The target was the beta subunit of biphenyl dioxygenase from Pseudomonadota.

Target sequence: MNASVIEHVAAMPVDLDPAKCQAVLNFLVREARLADESRWDEWEALLEDDMLYWVPGGGPNPDPDTTLSILADHRARLGNRIAQLKTGRRLSQQPVSPMRRLLSNIEMEAISDTETRAYANFALYEYRVQSTHQIVLWAGRYEYRLRARADGSLGMFYKRVDLLNAAGPLPSMAFLI

Starting minibinder sequence: SEEEQKEKTIDELYDFYKKNASPDDFAYLKKMLRLARKALRAGQYVQQALDVLMQDAVDTAVQ

Predicted structure:
């Protein structure tokens, strides 16, 4: 490995103190649990006004503005999607699928003094109680971008979901991954 | 063919959203449908994005 590659890697991370690391980890775990339990009011409270929720397609160099995404919602559309999930009128989720999101290989890095990027691999087990009575696996990698709020809590302004099978067939996606 | 069916689905979604979506929603949906058609014609797999757009159309109609 040449010196410029080593120097670049060494310069990327900004030190996170242990309390900030713990707060980011707690956020990821809570975000996953809220989604697992369909607690959409509490999940929506995590969002910043400049939120992007992005599930890119499987092509190279994805861009939410210029390439096809499976889903690319800014805050207003994401709010509308959450409202639909809360109404109980989405028949493909009645009753709601029990879900479990397992997070692993968690990485964190500072973007700035107030903003942090985090990565996690995920395995999401969905029990399709309303249809096939089978467990469907969703797998991939999350990228979160989080901002420190004035009250000391974290808000989410970005969630990217890179699905392993984004370029191919997916099960019916009637919820937020 | 599957490509012809997907082109038809895109056309039908465009017509549905033009009639039924708010102006802000239609601007977004029109962009997504344009990107879907571009990707389809480039040989990319588009069905997962179309499935989301179809679900959104169902949600709009049920309102």
């Amino acid at each position: 490995m040449n010196a410029s590659v080593i120097e670049h890697v060494a310069a990327m991370p900004v030190d996170l103190d242990p309390a900030k690391c713990q707060a980011v980890l707690n956020f990821l775990v809570r975000e996953a649990r809220l989604a697992d339990e369909s607690r959409w009011d509490e999940w929506e409270a995590l969002l910043e006004d400049d939120m992007l929720y992005w599930v890119p397609g499987g092509g190279p160099n994805p861009d939410p503005d210029t390439t096809l995404s499976i889903l690319a919602d800014h805050r207003a559309r994401l709010g509308n999607r959450i409202a639909q999930l809360k109404t109980g009128r989405r028949l493909s989720q009645q009753p709601v699928s029990p879900m479990r999101r397992l997070l692993s290989n968690i990485e964190m890095e500072a973007i700035s003094d107030t903003e942090t990027r985090a990565y996690a691999n995920f395995a999401l087990y969905e029990y399709r109680v309303q249809s096939t009575h089978q467990i469907v696996l969703w797998a991939g990698r999350y990228e979160y971008r989080l901002r420190a709020r004035a009250d000391g809590s974290l808000g989410m302004f970005y969630k990217r979901v890179d699905l392993l099978n984004a370029a191919g067939p997916l099960p019916s996606m009637a919820f937020l991954i | 063919s599957e490509e012809e069916q997907k082109e038809k689905t895109i056309d039908e979604l465009y017509d549905f959203y033009k009639k039924n979506a708010s102006p802000d929603d239609f601007a977004y949906l029109k962009k997504m449908l344009r990107l879907a058609r571009k990707a389809l014609r480039a040989g990319q797999y588009v069905q997962q994005a179309l499935d989301v757009l179809m679900q959104d159309a169902v949600d709009t109609a049920v309102q």

All structures and binding effects described here were computed, and none was measured.

Round 1 tried Y28E, a change predicted to be neutral for binding. On the binder's second helix, Y28 had hydrogen-bonded to the backbone of target A72 and lain against both A72 and R77. Glutamate kept only the R77 contact, while binder D25 gained a hydrogen bond to target N80 that may have offset the loss. The starting design remained the baseline.

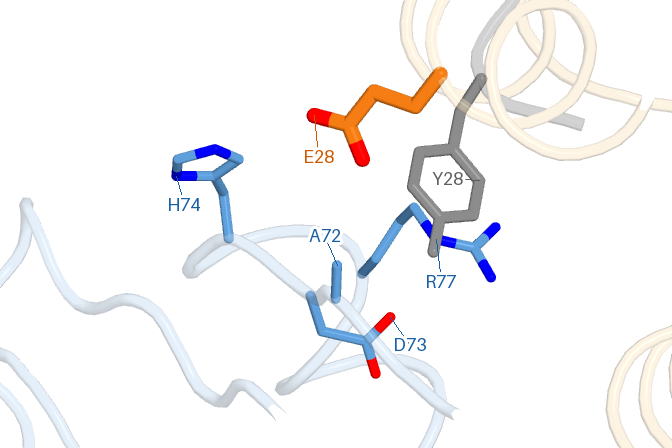
Y28E beside target A72, D73 and R77, with the old side chain gray, the new one orange and target residues blue. Each close-up shows one of several predicted models, with close polar atoms joined by dashes; the text follows the consensus of the predictions, so the two can differ.

Round 2 paired D25Q with D56Q, and the verdict was a predicted loss. Binder D25 had formed a salt bridge with target R77, and D56, on the binder's third helix, had bridged to R77 and R81. Neither glutamine held a lasting contact, which suggested that these arginines needed charged partners.

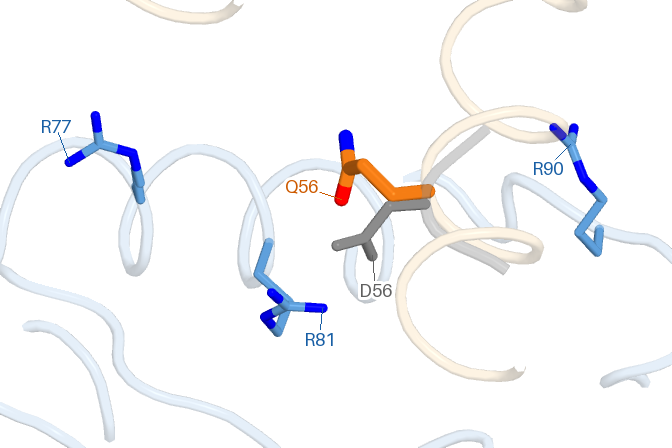
D56Q near target R77, R81 and R90.

In round 3, A39L with A49E was thought to leave the binder far less able to bind. Both alanines had rested against target L68, and enlarging them together may have crowded it. The variant could not be placed reliably on the target, so there were no contacts to check that reading against.

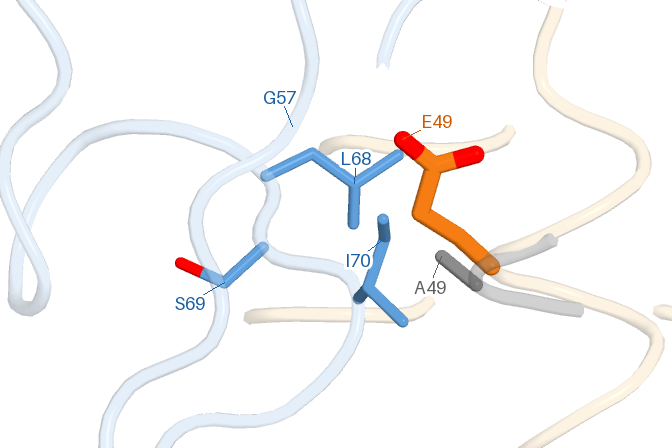
A49E, from the double replacement, with target L68, S69 and I70.

For A49E alone, in round 4, binding was expected to hold. Glutamate still touched target L68 and also reached I70, while contacts elsewhere were traded. This pointed to A39L, or to the combination, as the cause of the previous loss. The baseline did not change.

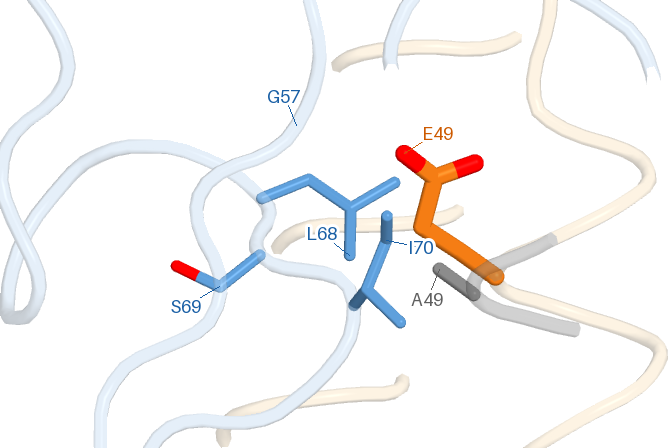
A49E alone, with target L68, S69 and I70.

Round 5 combined A39E and D59E, which were predicted to hurt binding. Binder E39 stayed against target L68 and added a hydrogen bond to its backbone. On the third helix, D59 had touched target Q84 and formed a salt bridge with R90; the longer E59 instead lay against R90 and bonded to the backbone of target L91. Losing the bridge may have outweighed the new bonds, though neither replacement was tested alone.

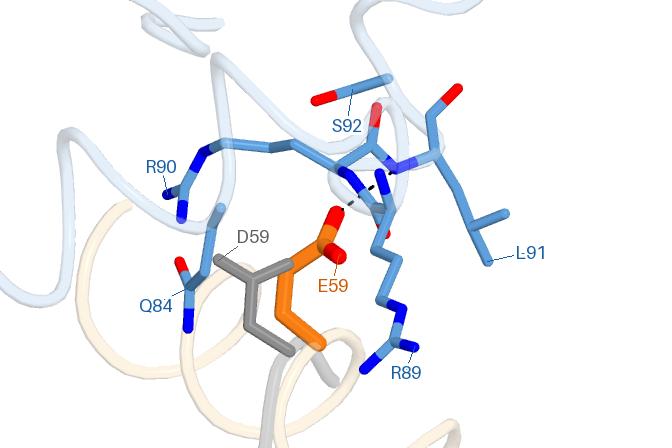
D59E among target Q84, R90 and L91.

Round 6 tested M32W and returned a predicted loss. Methionine on the second helix had sat against target S69, whereas tryptophan met L71 and A72. Binder K31 gained contacts with target D65, but binder D25 lost its salt bridge to target R77. The bulky ring may have shifted the helix at the expense of that pairing.

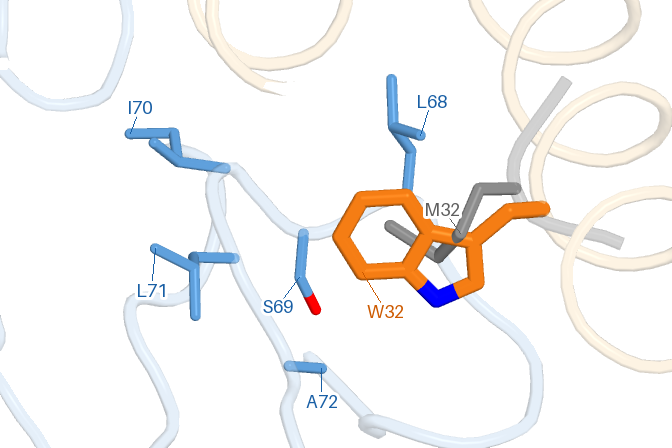
M32W alongside target S69, L71 and A72.

The V46Y and Q63L variant of round 7 was modelled as less able to bind. In the loop before the binder's third helix, tyrosine touched target L68 as valine had. At the binder's C-terminus, glutamine had only grazed target Q84, and leucine settled against Q84 and T87. The added contact did not explain the loss.

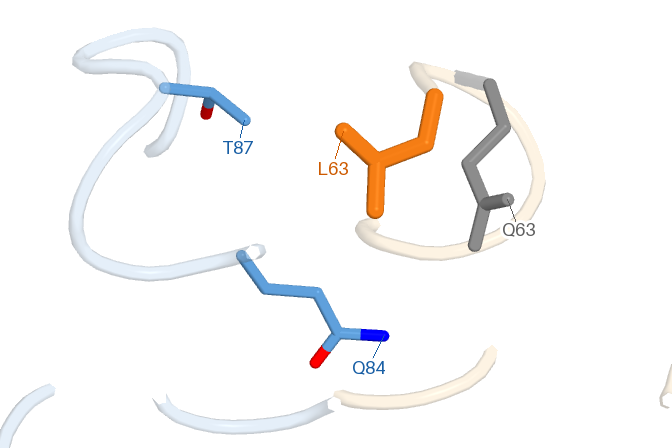
Q63L next to target Q84 and T87.

For L35I with V46F, in round 8, binding was expected to fall sharply. On the second helix, L35 had spanned target T66, T67 and L68. Isoleucine no longer reached L68, nor did binder A36, although F46 retained valine's contact with it. Either the beta-branched isoleucine or the larger ring could have disturbed the fit around that leucine.

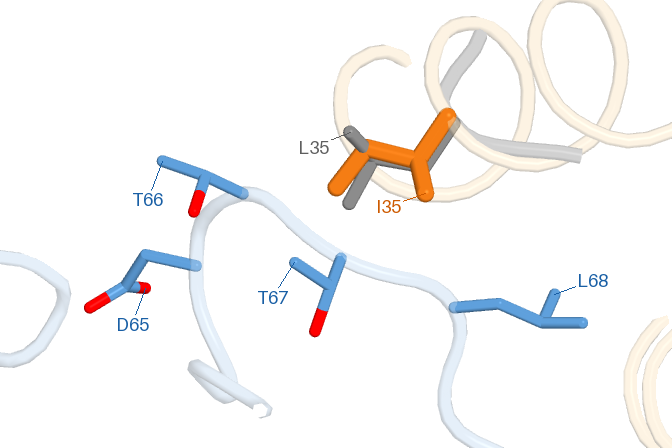
L35I facing target D65, T66, T67 and L68.

The A36Y change in round 9 was predicted to weaken binding. At this second-helix position, alanine and tyrosine both touched target L68. The ring found no new partner and was perhaps too large for the space, though the contacts alone did not show why it fared worse.

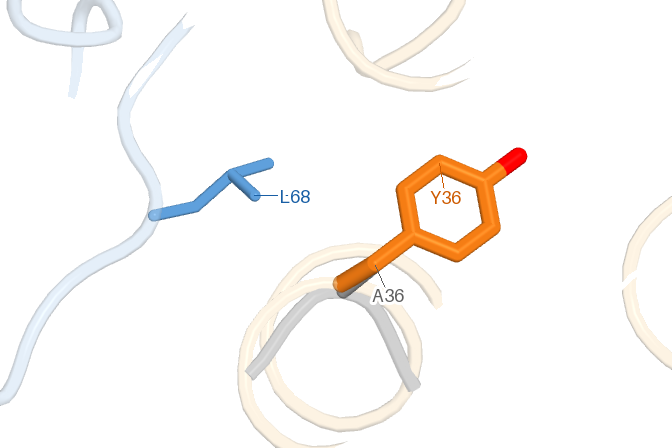
A36Y beside target L68.

Round 10 assessed Q48P, and the verdict was a predicted gain. Proline kept glutamine's contacts with target I70 and L170 while giving up a hydrogen bond to the backbone of target A166. Its nonpolar ring plausibly suited those hydrophobic neighbours, and near the start of the third helix it could stiffen the backbone without breaking the helix. Q48P entered the baseline.

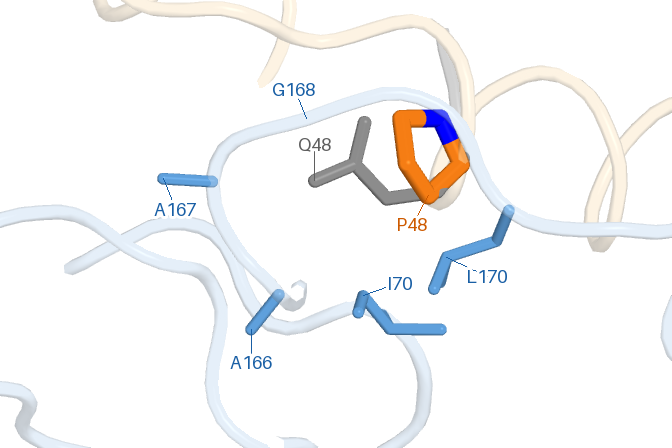
Q48P with target I70, A166 and L170.

In round 11, D56F was thought to leave the binder less able to bind. The aspartate's salt bridges to target R77 and R81 vanished, and phenylalanine only brushed R77. As a single replacement, this supported the need for an acid at binder position 56 more directly than round 2 had.

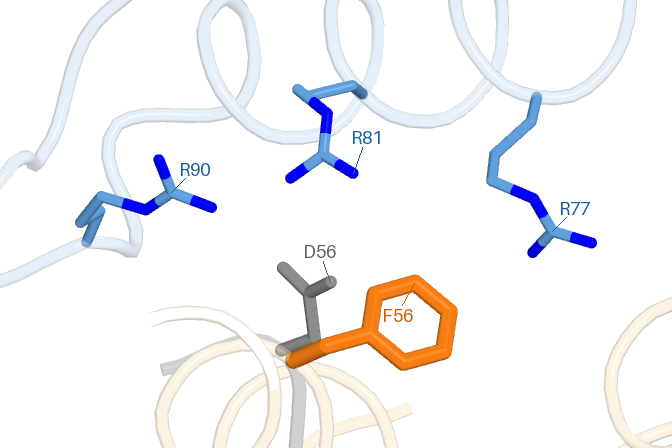
D56F near target R77, R81 and R90.

For D25Y with K38T, in round 12, binding was expected to drop. Tyrosine lay against target R77 but could not replace the salt bridge, and neither residue at binder position 38 engaged the target consistently. The missing charge was the likelier cause, although the pairing left that unproven. A new contact between binder V52 and target L71 did not compensate.

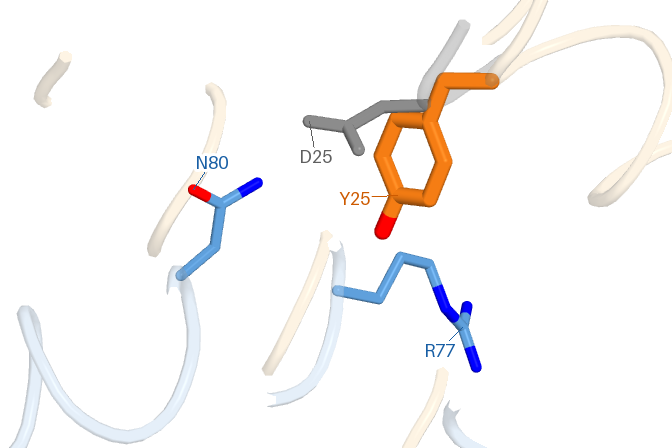
D25Y beside target R77 and N80.

Round 13 made the L35N change, which was predicted to help binding. In the baseline, leucine had touched target T66 and L68. Asparagine lay against T66 and T67 and hydrogen-bonded to the backbone of D65 and T67 in the same target loop. Binder R34 and K38 also gained bonds, to the backbone of target D65 and T66 respectively, and binder M32 reached target A72.

Binder A36 lost its contact with target L68, as it had in round 8, so that contact appeared dispensable. A loop often leaves backbone groups free for hydrogen bonding, and a short amide seemed to make better use of this one than a hydrocarbon could. L35N joined Q48P in the baseline.

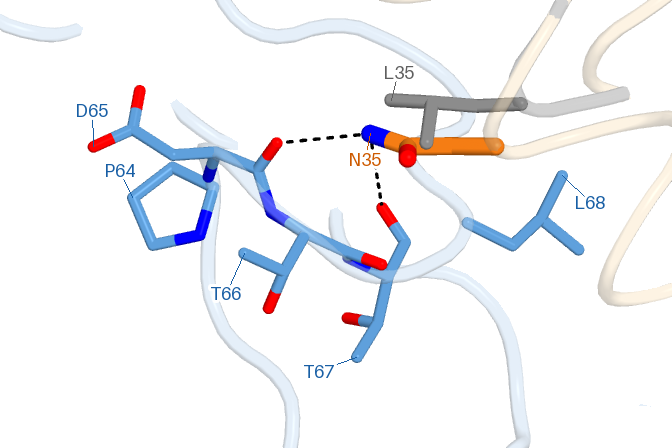
L35N along target D65, T66, T67 and L68.

Round 14 tested N35Q with Q63Y and returned a large predicted loss. Glutamine, one methylene longer, kept the bond to target D65 and touched L68, but let go of T66 and T67. The supporting bonds from binder R34 and K38 disappeared, as did the contact of binder M32 with target A72. Binder position 63 merely went from grazing target Q84 to grazing R89. The disrupted network pointed to side-chain length at position 35, though Q63Y could not be cleared.

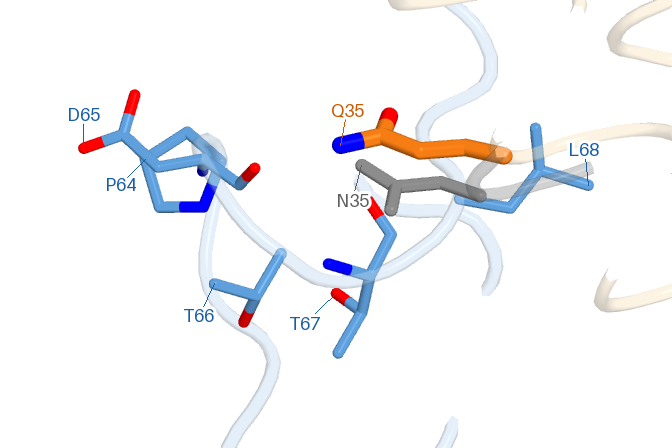
N35Q along target D65, T66, T67 and L68.

The Y17F and Y28H variant of round 15 was modelled as better able to bind. Histidine preserved the hydrogen bond to the backbone of target A72 and the contact with R77. It no longer leaned on A72, and binder M32 gained a contact with target L71. Position 17, on the binder's first helix, had no lasting target contact before or after, so any effect there was presumably indirect. Neither replacement could be credited alone, and both entered the baseline.

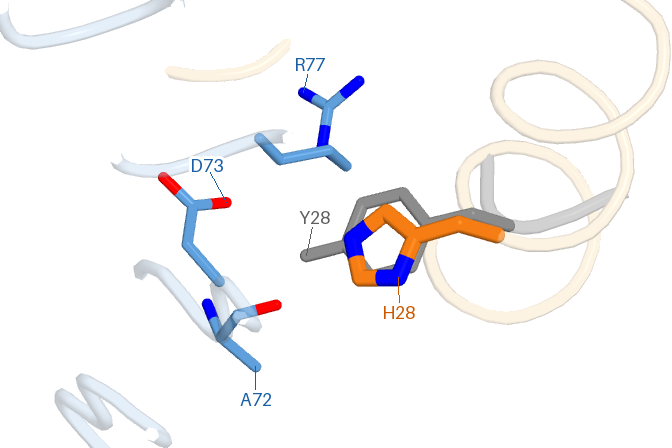
Y28H beside target A72, D73 and R77.

For R34Y, in round 16, binding was expected to stay about the same. Arginine's hydrogen bond to the backbone of target D65 was lost, and tyrosine found no stable partner. That bond therefore seemed to contribute little by itself. The baseline kept R34.

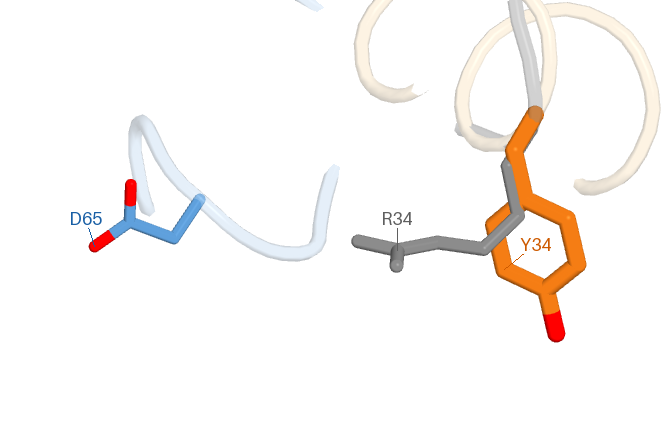
R34Y near target D65.

The best design carried Y17F, Y28H, L35N and Q48P. It was predicted to bind far better than the start, with a confidently modelled interface.

Its sequence was: SEEEQKEKTIDELYDFFKKNASPDDFAHLKKMLRNARKALRAGQYVQPALDVLMQDAVDTAVQ

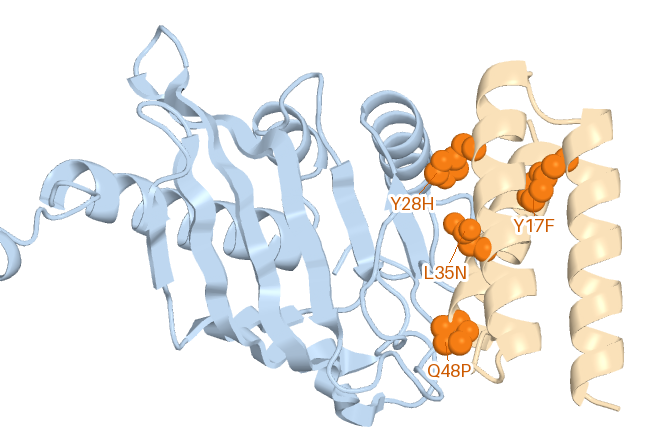
The whole final complex, with the target pale blue, the binder pale orange and side chains that differ from the start as orange spheres.

Overall, the predictions favored aspartates opposite the target's arginines: binder D25 against R77, D56 against R77 and R81, and D59 against R90, with the cleanest evidence for D56. Along the target loop from D65 to T67, they favored the short amide of binder N35 bonding to the backbone, flanked by K31 and K38. Around target L68, I70 and L170, they favored compact nonpolar side chains at binder A36, A39, V46 and P48, although position 49 tolerated glutamate. Methionine suited binder position 32, and H28 did well in company with F17, while the contacts of Y28 and R34 had proved replaceable.

The predictions weighed against removing those acids, lengthening or beta-branching the side chain at binder position 35, and adding bulk at positions 32, 36, 39 or 46. The cautions for positions 25, 35, 39, 46 and 59 rested on paired replacements and were correspondingly less certain.